Changing an antibody Fv at its interface with Brachyspira Cas2

The target was the CRISPR-associated endoribonuclease Cas2 from Brachyspira.

Target sequence: MPFRLEDKYLILLIFFDLPTKTKYEKRIATKFRNHLLKDGFFMIQFSVYARISKNYALLEKHINRINKYLPNNGSVKTLIINKEQYNSMKELINTEEYNFEKCYRNSNQILYL

Starting Fv, numbered sequentially along each chain: VH: EVQLQESGAELMKPGASVKISCKATGYTGIFAMYEWIKQRPGHSLEWIGEIDLYDGETYYNEKVKGKVTFTADASSNTAYMQLSSLTSEDSAVYYCARRDDIDEYWGQGTTLTVSS VL: DIELTQSPATLSVTPGDSVSLSCRASQSVDNNLHWYQQKSHESPRLLIKYANTLESGIPSRFSGSGSGTDFTLSINSVETEDFGVYFCQQTKSETDTFGGGTKLDIK

Modelled complex:
């Protein structure tokens, strides 16, 4: 069932709101984003990142890795969705300057969900 | 409770090098800056610089470039400061401090005496 | 480097007096100014962070005020345990700097 195997793809969404008033807070926020990128997340919009995974077991490993580099202050939330839910996302406004997903699809990784 | 333990007092000859350690216990966060501060007798505090335990990134006071090197061992929660080409101007108490984004902790100080 | 000038250099008081210590920066540090107390043979202790935020465990008789270039540490009703040296620190720039200190002595 090759078609059903492709339907197993999941997306781990990360939402965060980190303080950035002090120079140390800005450094921590930048380092957190860099760790997400190194762990294979891509930016959907500012403070919202996504990671594609084949199954729940891999998602749990990514969540456990995120827990190891969480900031001490702020908010970090996760949500697991399937391909259909991700593709149902509506862009009510998206000017050229804020089209981060287009950059990902064209230059880094192609999403076939 | 977080505690910082620095290495003991050092008596050194001019031109030598020394490595001062700062070990943290009781700390559970991974985002922390280890800072180093110098205080000569009768003088104010002088910021030497800092190292991020998490990624090893260092920030040095411009005045100490070439004199000071920071390293850290994340597995032992220990930061190190190496001072090279020692002179009498390096005689001071050296404090380490560990800062997360909420709290700040200080070591007891390491006295360095450079005497010819 | 941003220079911090503390005044007075020494302040002699009797327990129960109220005092104000000044710190002036050579350029604006916004609210990135912190106050420390250092007693003889001890490490500095953080009292006030970000101009006016009292550090946990510090008595409420300590308070901070100011912004930009002019900052004040106030101690209402000095106690015997408050004698020592007080330093201000700025963290606005990449290079932190400390003031020269104000020594609070018993009269």

All structures and outcomes here were computed rather than measured, with each effect judged from a predicted interface.

Variant 1. The change VH I30L replaced a CDR-H1 isoleucine that rested against target Lys68 and Tyr69. The variant ranked about level with the starting design, which remained the current lead. Leucine touched the same residues, suggesting that either aliphatic shape fitted, and VH Asp101 gained a hydrogen bond to target Asn72 without evident benefit.

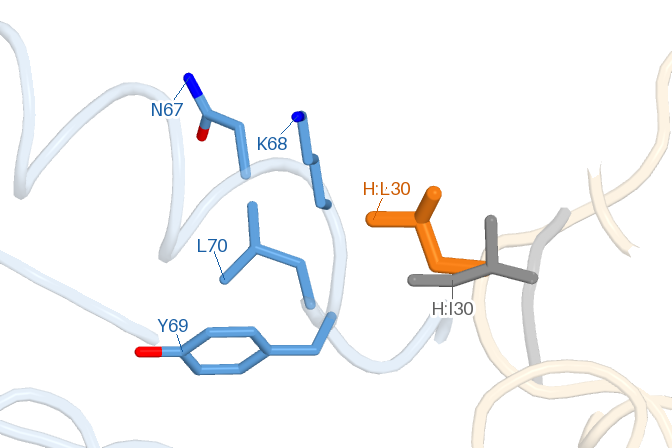
VH I30L beside target Lys68 and Tyr69, with the old side chain gray, the new one orange and target residues blue. Throughout, dashed lines are the polar contacts of just the one model drawn; the text follows the consensus of the predictions, so the two can differ.

Variant 2. In CDR-H3, VH R99S shortened an arginine that lay against target Tyr24. Predicted binding was far weaker, and the Fv could not be placed reliably. Serine was probably too small to cover the aromatic ring as arginine had.

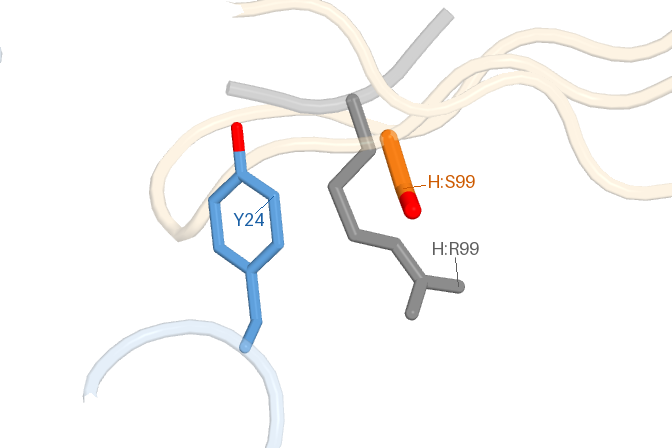
VH R99S with target Tyr24.

Variant 3. VL N32E put glutamate at a CDR-L1 position that had no consistent target contact. This variant ranked higher and became the current lead. VL Glu32 reached target Thr22 and hydrogen-bonded to the backbone of target Lys23. Hydrogen bonds also formed from the VL Thr91 backbone to that lysine and from VH Asp101 to target Asn72. The longer side chain likely spanned a gap that asparagine could not.

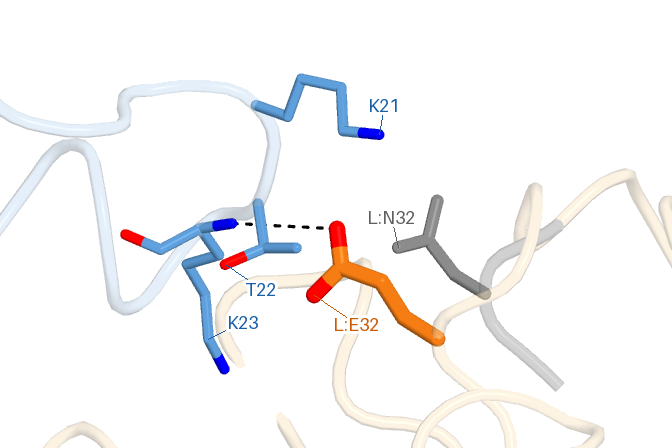
VL N32E near target Lys21, Thr22 and Lys23.

Variant 4. VH D55Q exchanged a CDR-H2 aspartate, salt-bridged to target Lys31, for a neutral amide. The calculation strongly disfavored it and gave no dependable arrangement of the complex. Loss of the charge pair was a plausible cause, although glutamine was also longer.

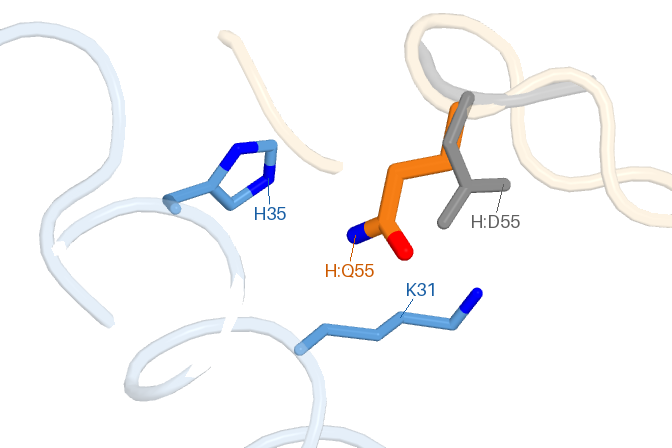
VH D55Q laid onto the earlier pose, with target Lys31 and His35.

Variant 5. VH F31Y added a hydroxyl to a CDR-H1 ring nestled among target Ile28, Lys31, Phe32, His35, Tyr69, Leu70 and Pro71; the residue's backbone also hydrogen-bonded to target Tyr24. The result was a better predicted binder and took over as the current lead. Tyrosine kept the packing, lost the bond to target Tyr24 and formed one to the backbone of target Tyr69. Its hydroxyl probably supplied a polar anchor at the edge of a largely hydrophobic pocket.

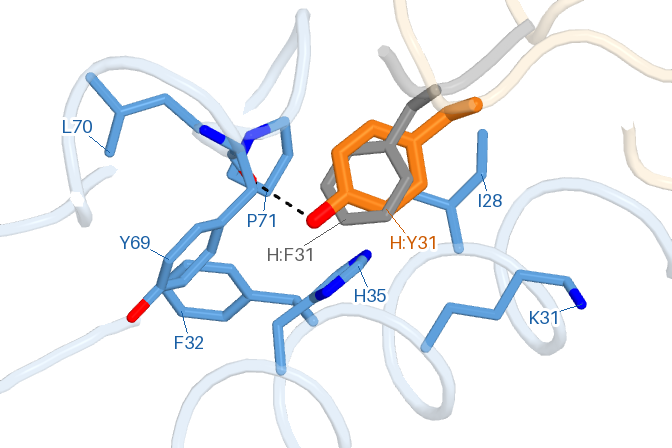
VH F31Y among target Ile28, Lys31, Phe32, His35, Tyr69, Leu70 and Pro71.

Variant 6. With VH Y59L, leucine replaced a CDR-H2 tyrosine that leaned on target Arg27. It ranked lower than the current lead. Leucine found no lasting contact, VH Glu50 lost its hydrogen bond to target Tyr24, and VH Ile102 parted from target Asn72. A broad ring presumably suited the flat guanidinium group of arginine better than a shorter, branched chain did.

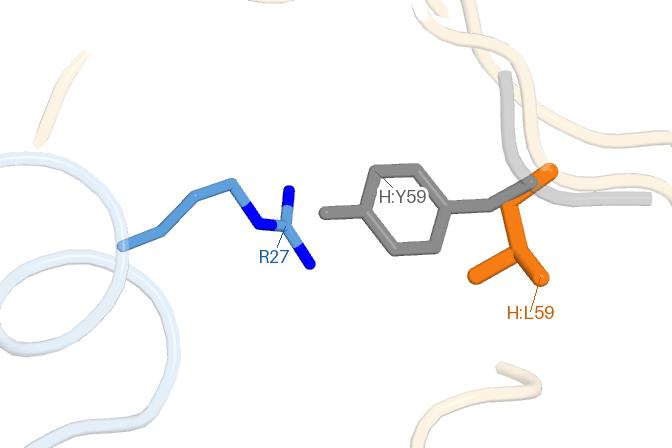
VH Y59L with target Arg27.

Variant 7. VH D52N neutralized another CDR-H2 aspartate paired with target Lys31. This was a much poorer predicted binder, with no trustworthy placement on the target. Because asparagine is nearly the same size as aspartate, the result pointed to a need for the negative charge itself.

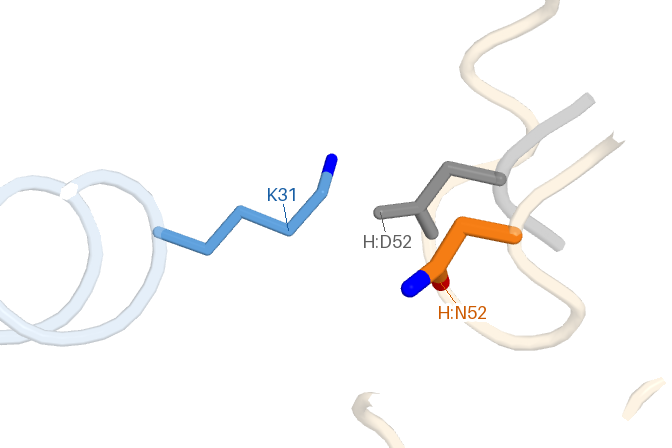
VH D52N with target Lys31.

Variant 8. VH E57Y, VL E32T and VL E94W were made together. VH Glu57 had formed a salt bridge with target Lys31, VL Glu32 had engaged target Thr22 and the Lys23 backbone, and VL Glu94 in CDR-L3 had grazed target Lys23 and Arg27. The combination ranked far lower, and its binding geometry was uncertain. Removing acids opposite such a basic surface likely hurt, but no single change could be blamed.

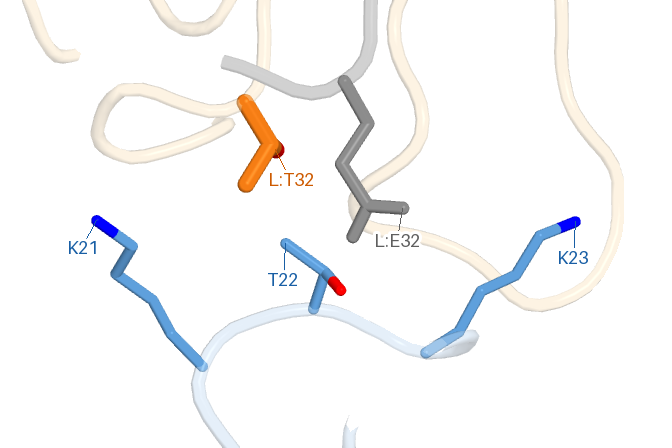
VL E32T near target Lys21, Thr22 and Lys23.

Variant 9. This variant combined VH M33Y, VL K92W and VL E94D. VH Met33 in CDR-H1 had contacted target Tyr24, while VL Lys92 had brushed target Lys23 and VL Glu94 had skimmed target Lys23 and Arg27. Predicted binding was stronger, and all three changes entered the current lead. VH Tyr33 spread across target Tyr24, Arg27 and Lys31, hydrogen-bonding to the lysine. VL Asp94 formed a salt bridge with target Arg27, whereas VL Trp92 still hardly met the target. VH Glu50 gained a salt bridge to target Lys23, and both it and VH Asp101 settled against target Tyr24. The tyrosine and the shorter acid were plausible contributors, though neither was tested alone.

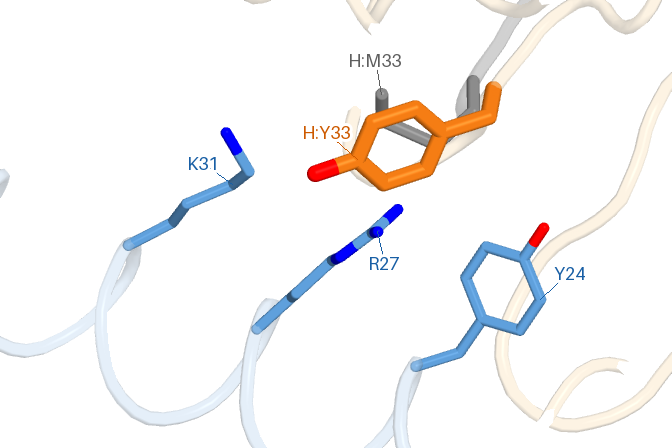
VH M33Y with target Tyr24, Arg27 and Lys31.

Variant 10. VL N31D introduced an acid at a CDR-L1 position in glancing contact with target Lys21. It was heavily disfavored by the calculation, and no reliable complex emerged. The contacts did not explain this, since a nearby lysine might have been expected to welcome aspartate.

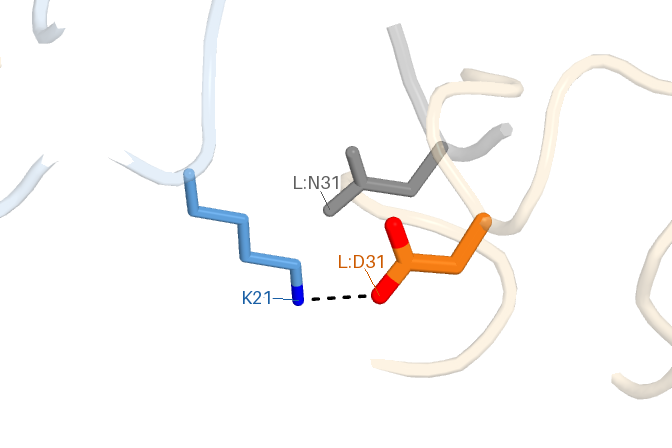
VL N31D with target Lys21.

Variant 11. VH D101E was joined by VL N31D and VL W92K. VH Asp101 in CDR-H3 had sat against target Tyr24, Glu25 and Ile28 and hydrogen-bonded to target Asn72; VL Asn31 and VL Trp92 had only grazed target Lys21 and Lys23, respectively. Predicted binding was much weaker. VH Glu101 now lay against target Arg27 and Lys31, salt-bridging to the arginine, while VL Lys92 met target Tyr24 and VL Asp31 had no stable partner. These contacts suggested a shifted Fv, and VL N31D was a likely culprit given its effect alone.

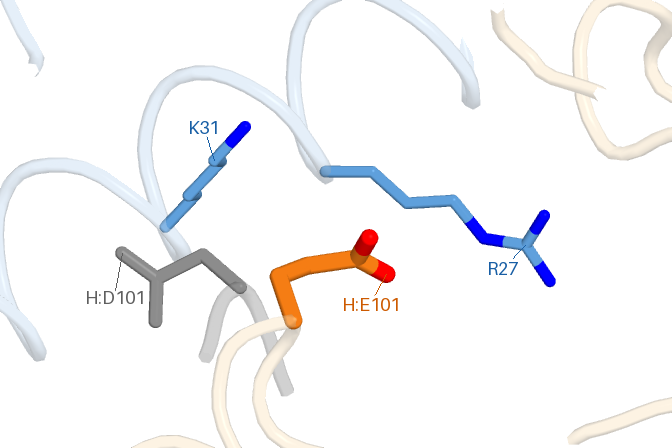
VH D101E near target Arg27 and Lys31, with the old binder laid onto the new pose.

Variant 12. VH R99M substituted a long, uncharged side chain for the arginine against target Tyr24. The variant ranked far below the current lead and lacked a convincing docked position. Taken with the serine result, this suggested that length was insufficient and that the guanidinium group mattered, perhaps through a cation–π interaction or by organizing nearby acidic residues.

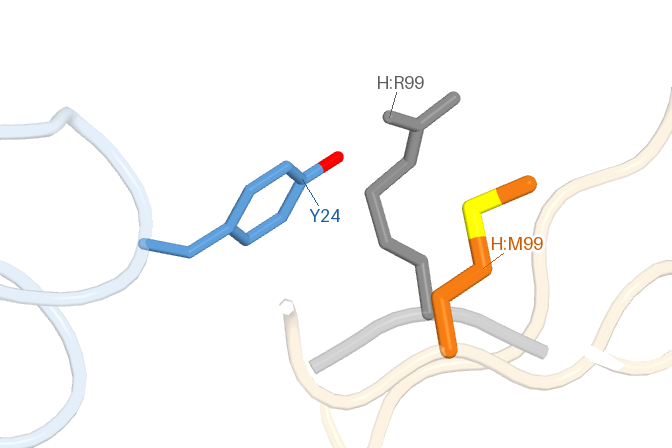
VH R99M laid onto the earlier pose, with target Tyr24.

Variant 13. VH Y54V, VH D100S and VH D101E came as a set. VH Tyr54 in CDR-H2 had no persistent contact, VH Asp100 in CDR-H3 lightly touched target Tyr24 and Asn72, and VH Asp101 engaged target Tyr24, Glu25, Ile28 and Asn72. Predicted binding was essentially unchanged, so the current lead stayed. VH Val54 and VH Ser100 made only marginal contacts, while VH Glu101 kept its partners and added hydrogen bonds to the backbone of target Asn72 and Asn73. VH Tyr31 and VH Ile102 also gained contacts with that loop, but VH Ile30 left target His35 and VH Glu50 lost its bridge to target Lys23. Gains and losses may have cancelled.

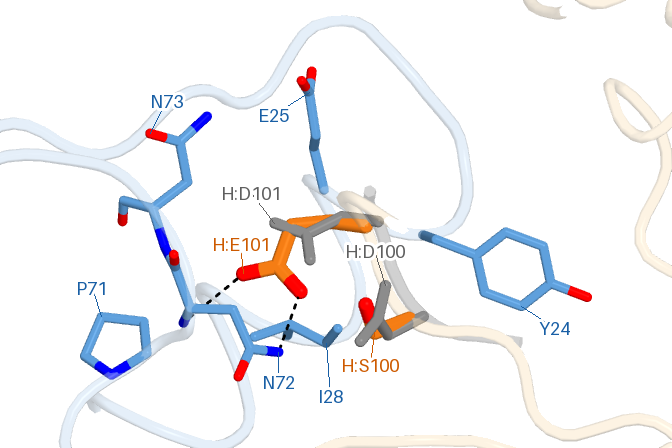
VH D101E and VH D100S near target Tyr24, Glu25, Ile28, Asn72 and Asn73.

Variant 14. VH Y54V alone replaced the tyrosine that lacked a steady partner. The calculation neither favored nor disfavored it, and it was not kept. Valine also stayed clear of the target, so this position probably contributed little. New hydrogen bonds from the VH Tyr31 backbone to target Asn72 and from VH Tyr59 to target Arg27 brought no apparent advantage.

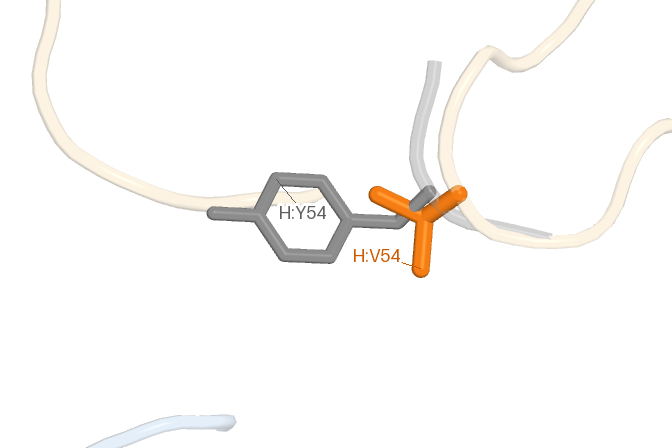
VH Y54V, with no target residue close enough to be drawn.

Variant 15. VH D101E alone lengthened the acid that contacted target Tyr24, Glu25, Ile28 and Asn72. It ranked about the same as the current lead, which was retained. Glutamate preserved those contacts and added hydrogen bonds to the backbone of target Asn72 and Asn73, and VH Ile102 reached the latter. Either acid seemed to fit, with the extra bonds perhaps offset by the cost of ordering a more flexible side chain.

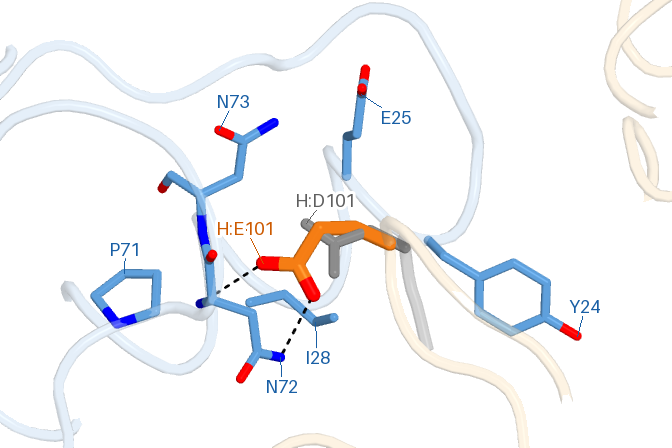
VH D101E near target Tyr24, Glu25, Ile28, Asn72 and Asn73.

Variant 16. VL T91Y enlarged a CDR-L3 residue that touched target Tyr24 and hydrogen-bonded through its backbone to target Lys23. It was a poorer predicted binder. Tyrosine kept those interactions, but VH Glu50 lost its salt bridge to target Lys23 and its packing against target Tyr24. The bulky ring may have disturbed the spot where VH and VL jointly held the target.

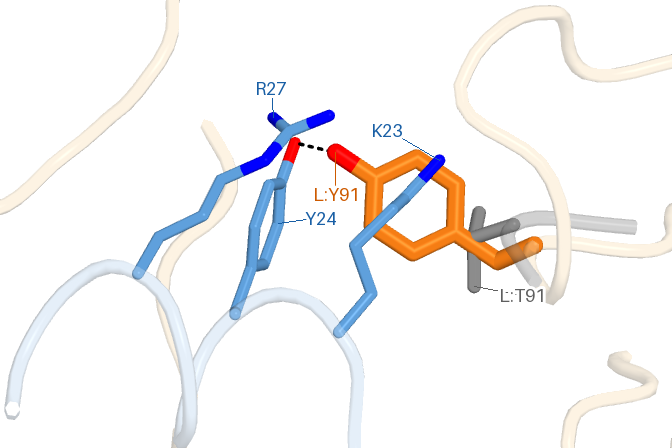
VL T91Y with target Lys23, Tyr24 and Arg27.

The best design overall was variant 9, carrying VH F31Y, VH M33Y, VL N32E, VL K92W and VL E94D. It ranked far higher than the start, and its interface was predicted with moderate confidence.

Final Fv: VH: EVQLQESGAELMKPGASVKISCKATGYTGIYAYYEWIKQRPGHSLEWIGEIDLYDGETYYNEKVKGKVTFTADASSNTAYMQLSSLTSEDSAVYYCARRDDIDEYWGQGTTLTVSS VL: DIELTQSPATLSVTPGDSVSLSCRASQSVDNELHWYQQKSHESPRLLIKYANTLESGIPSRFSGSGSGTDFTLSINSVETEDFGVYFCQQTWSDTDTFGGGTKLDIK

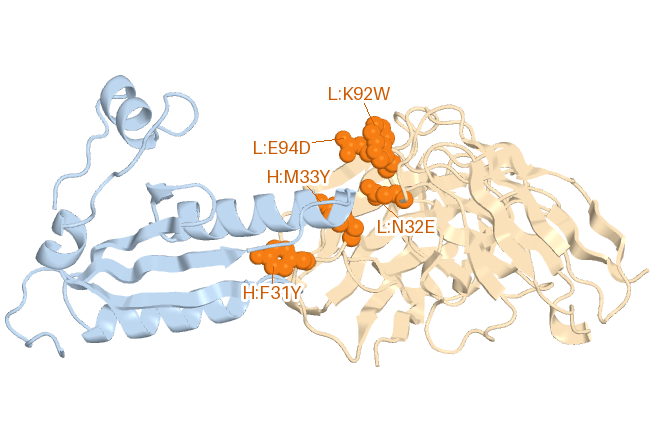
The whole final complex, with the target pale blue, the binder pale orange and side chains that differ from the start as orange spheres.

Against this target, the predictions favored well-placed acids around a basic helix: VH Asp52, Asp55 and Glu57 facing target Lys31, and VH Glu50, VL Asp94 and VL Asp96 around target Lys23 and Arg27. They also favored glutamate at VL 32 to reach the target backbone, tyrosine at VH 31 in the pocket by target Tyr69, an aromatic ring at VH 59 against target Arg27, and arginine at VH 99 against target Tyr24. Tyrosine at VH 33 and aspartate at VL 94 were supported only as part of a combination. Leucine at VH 30, valine at VH 54 and glutamate at VH 101 were tolerated without gain. The calculation disfavored neutralizing the acids around target Lys31, replacing VH Arg99 or VH Tyr59 with the smaller residues tried, and placing aspartate at VL 31 or a bulky ring at VL 91.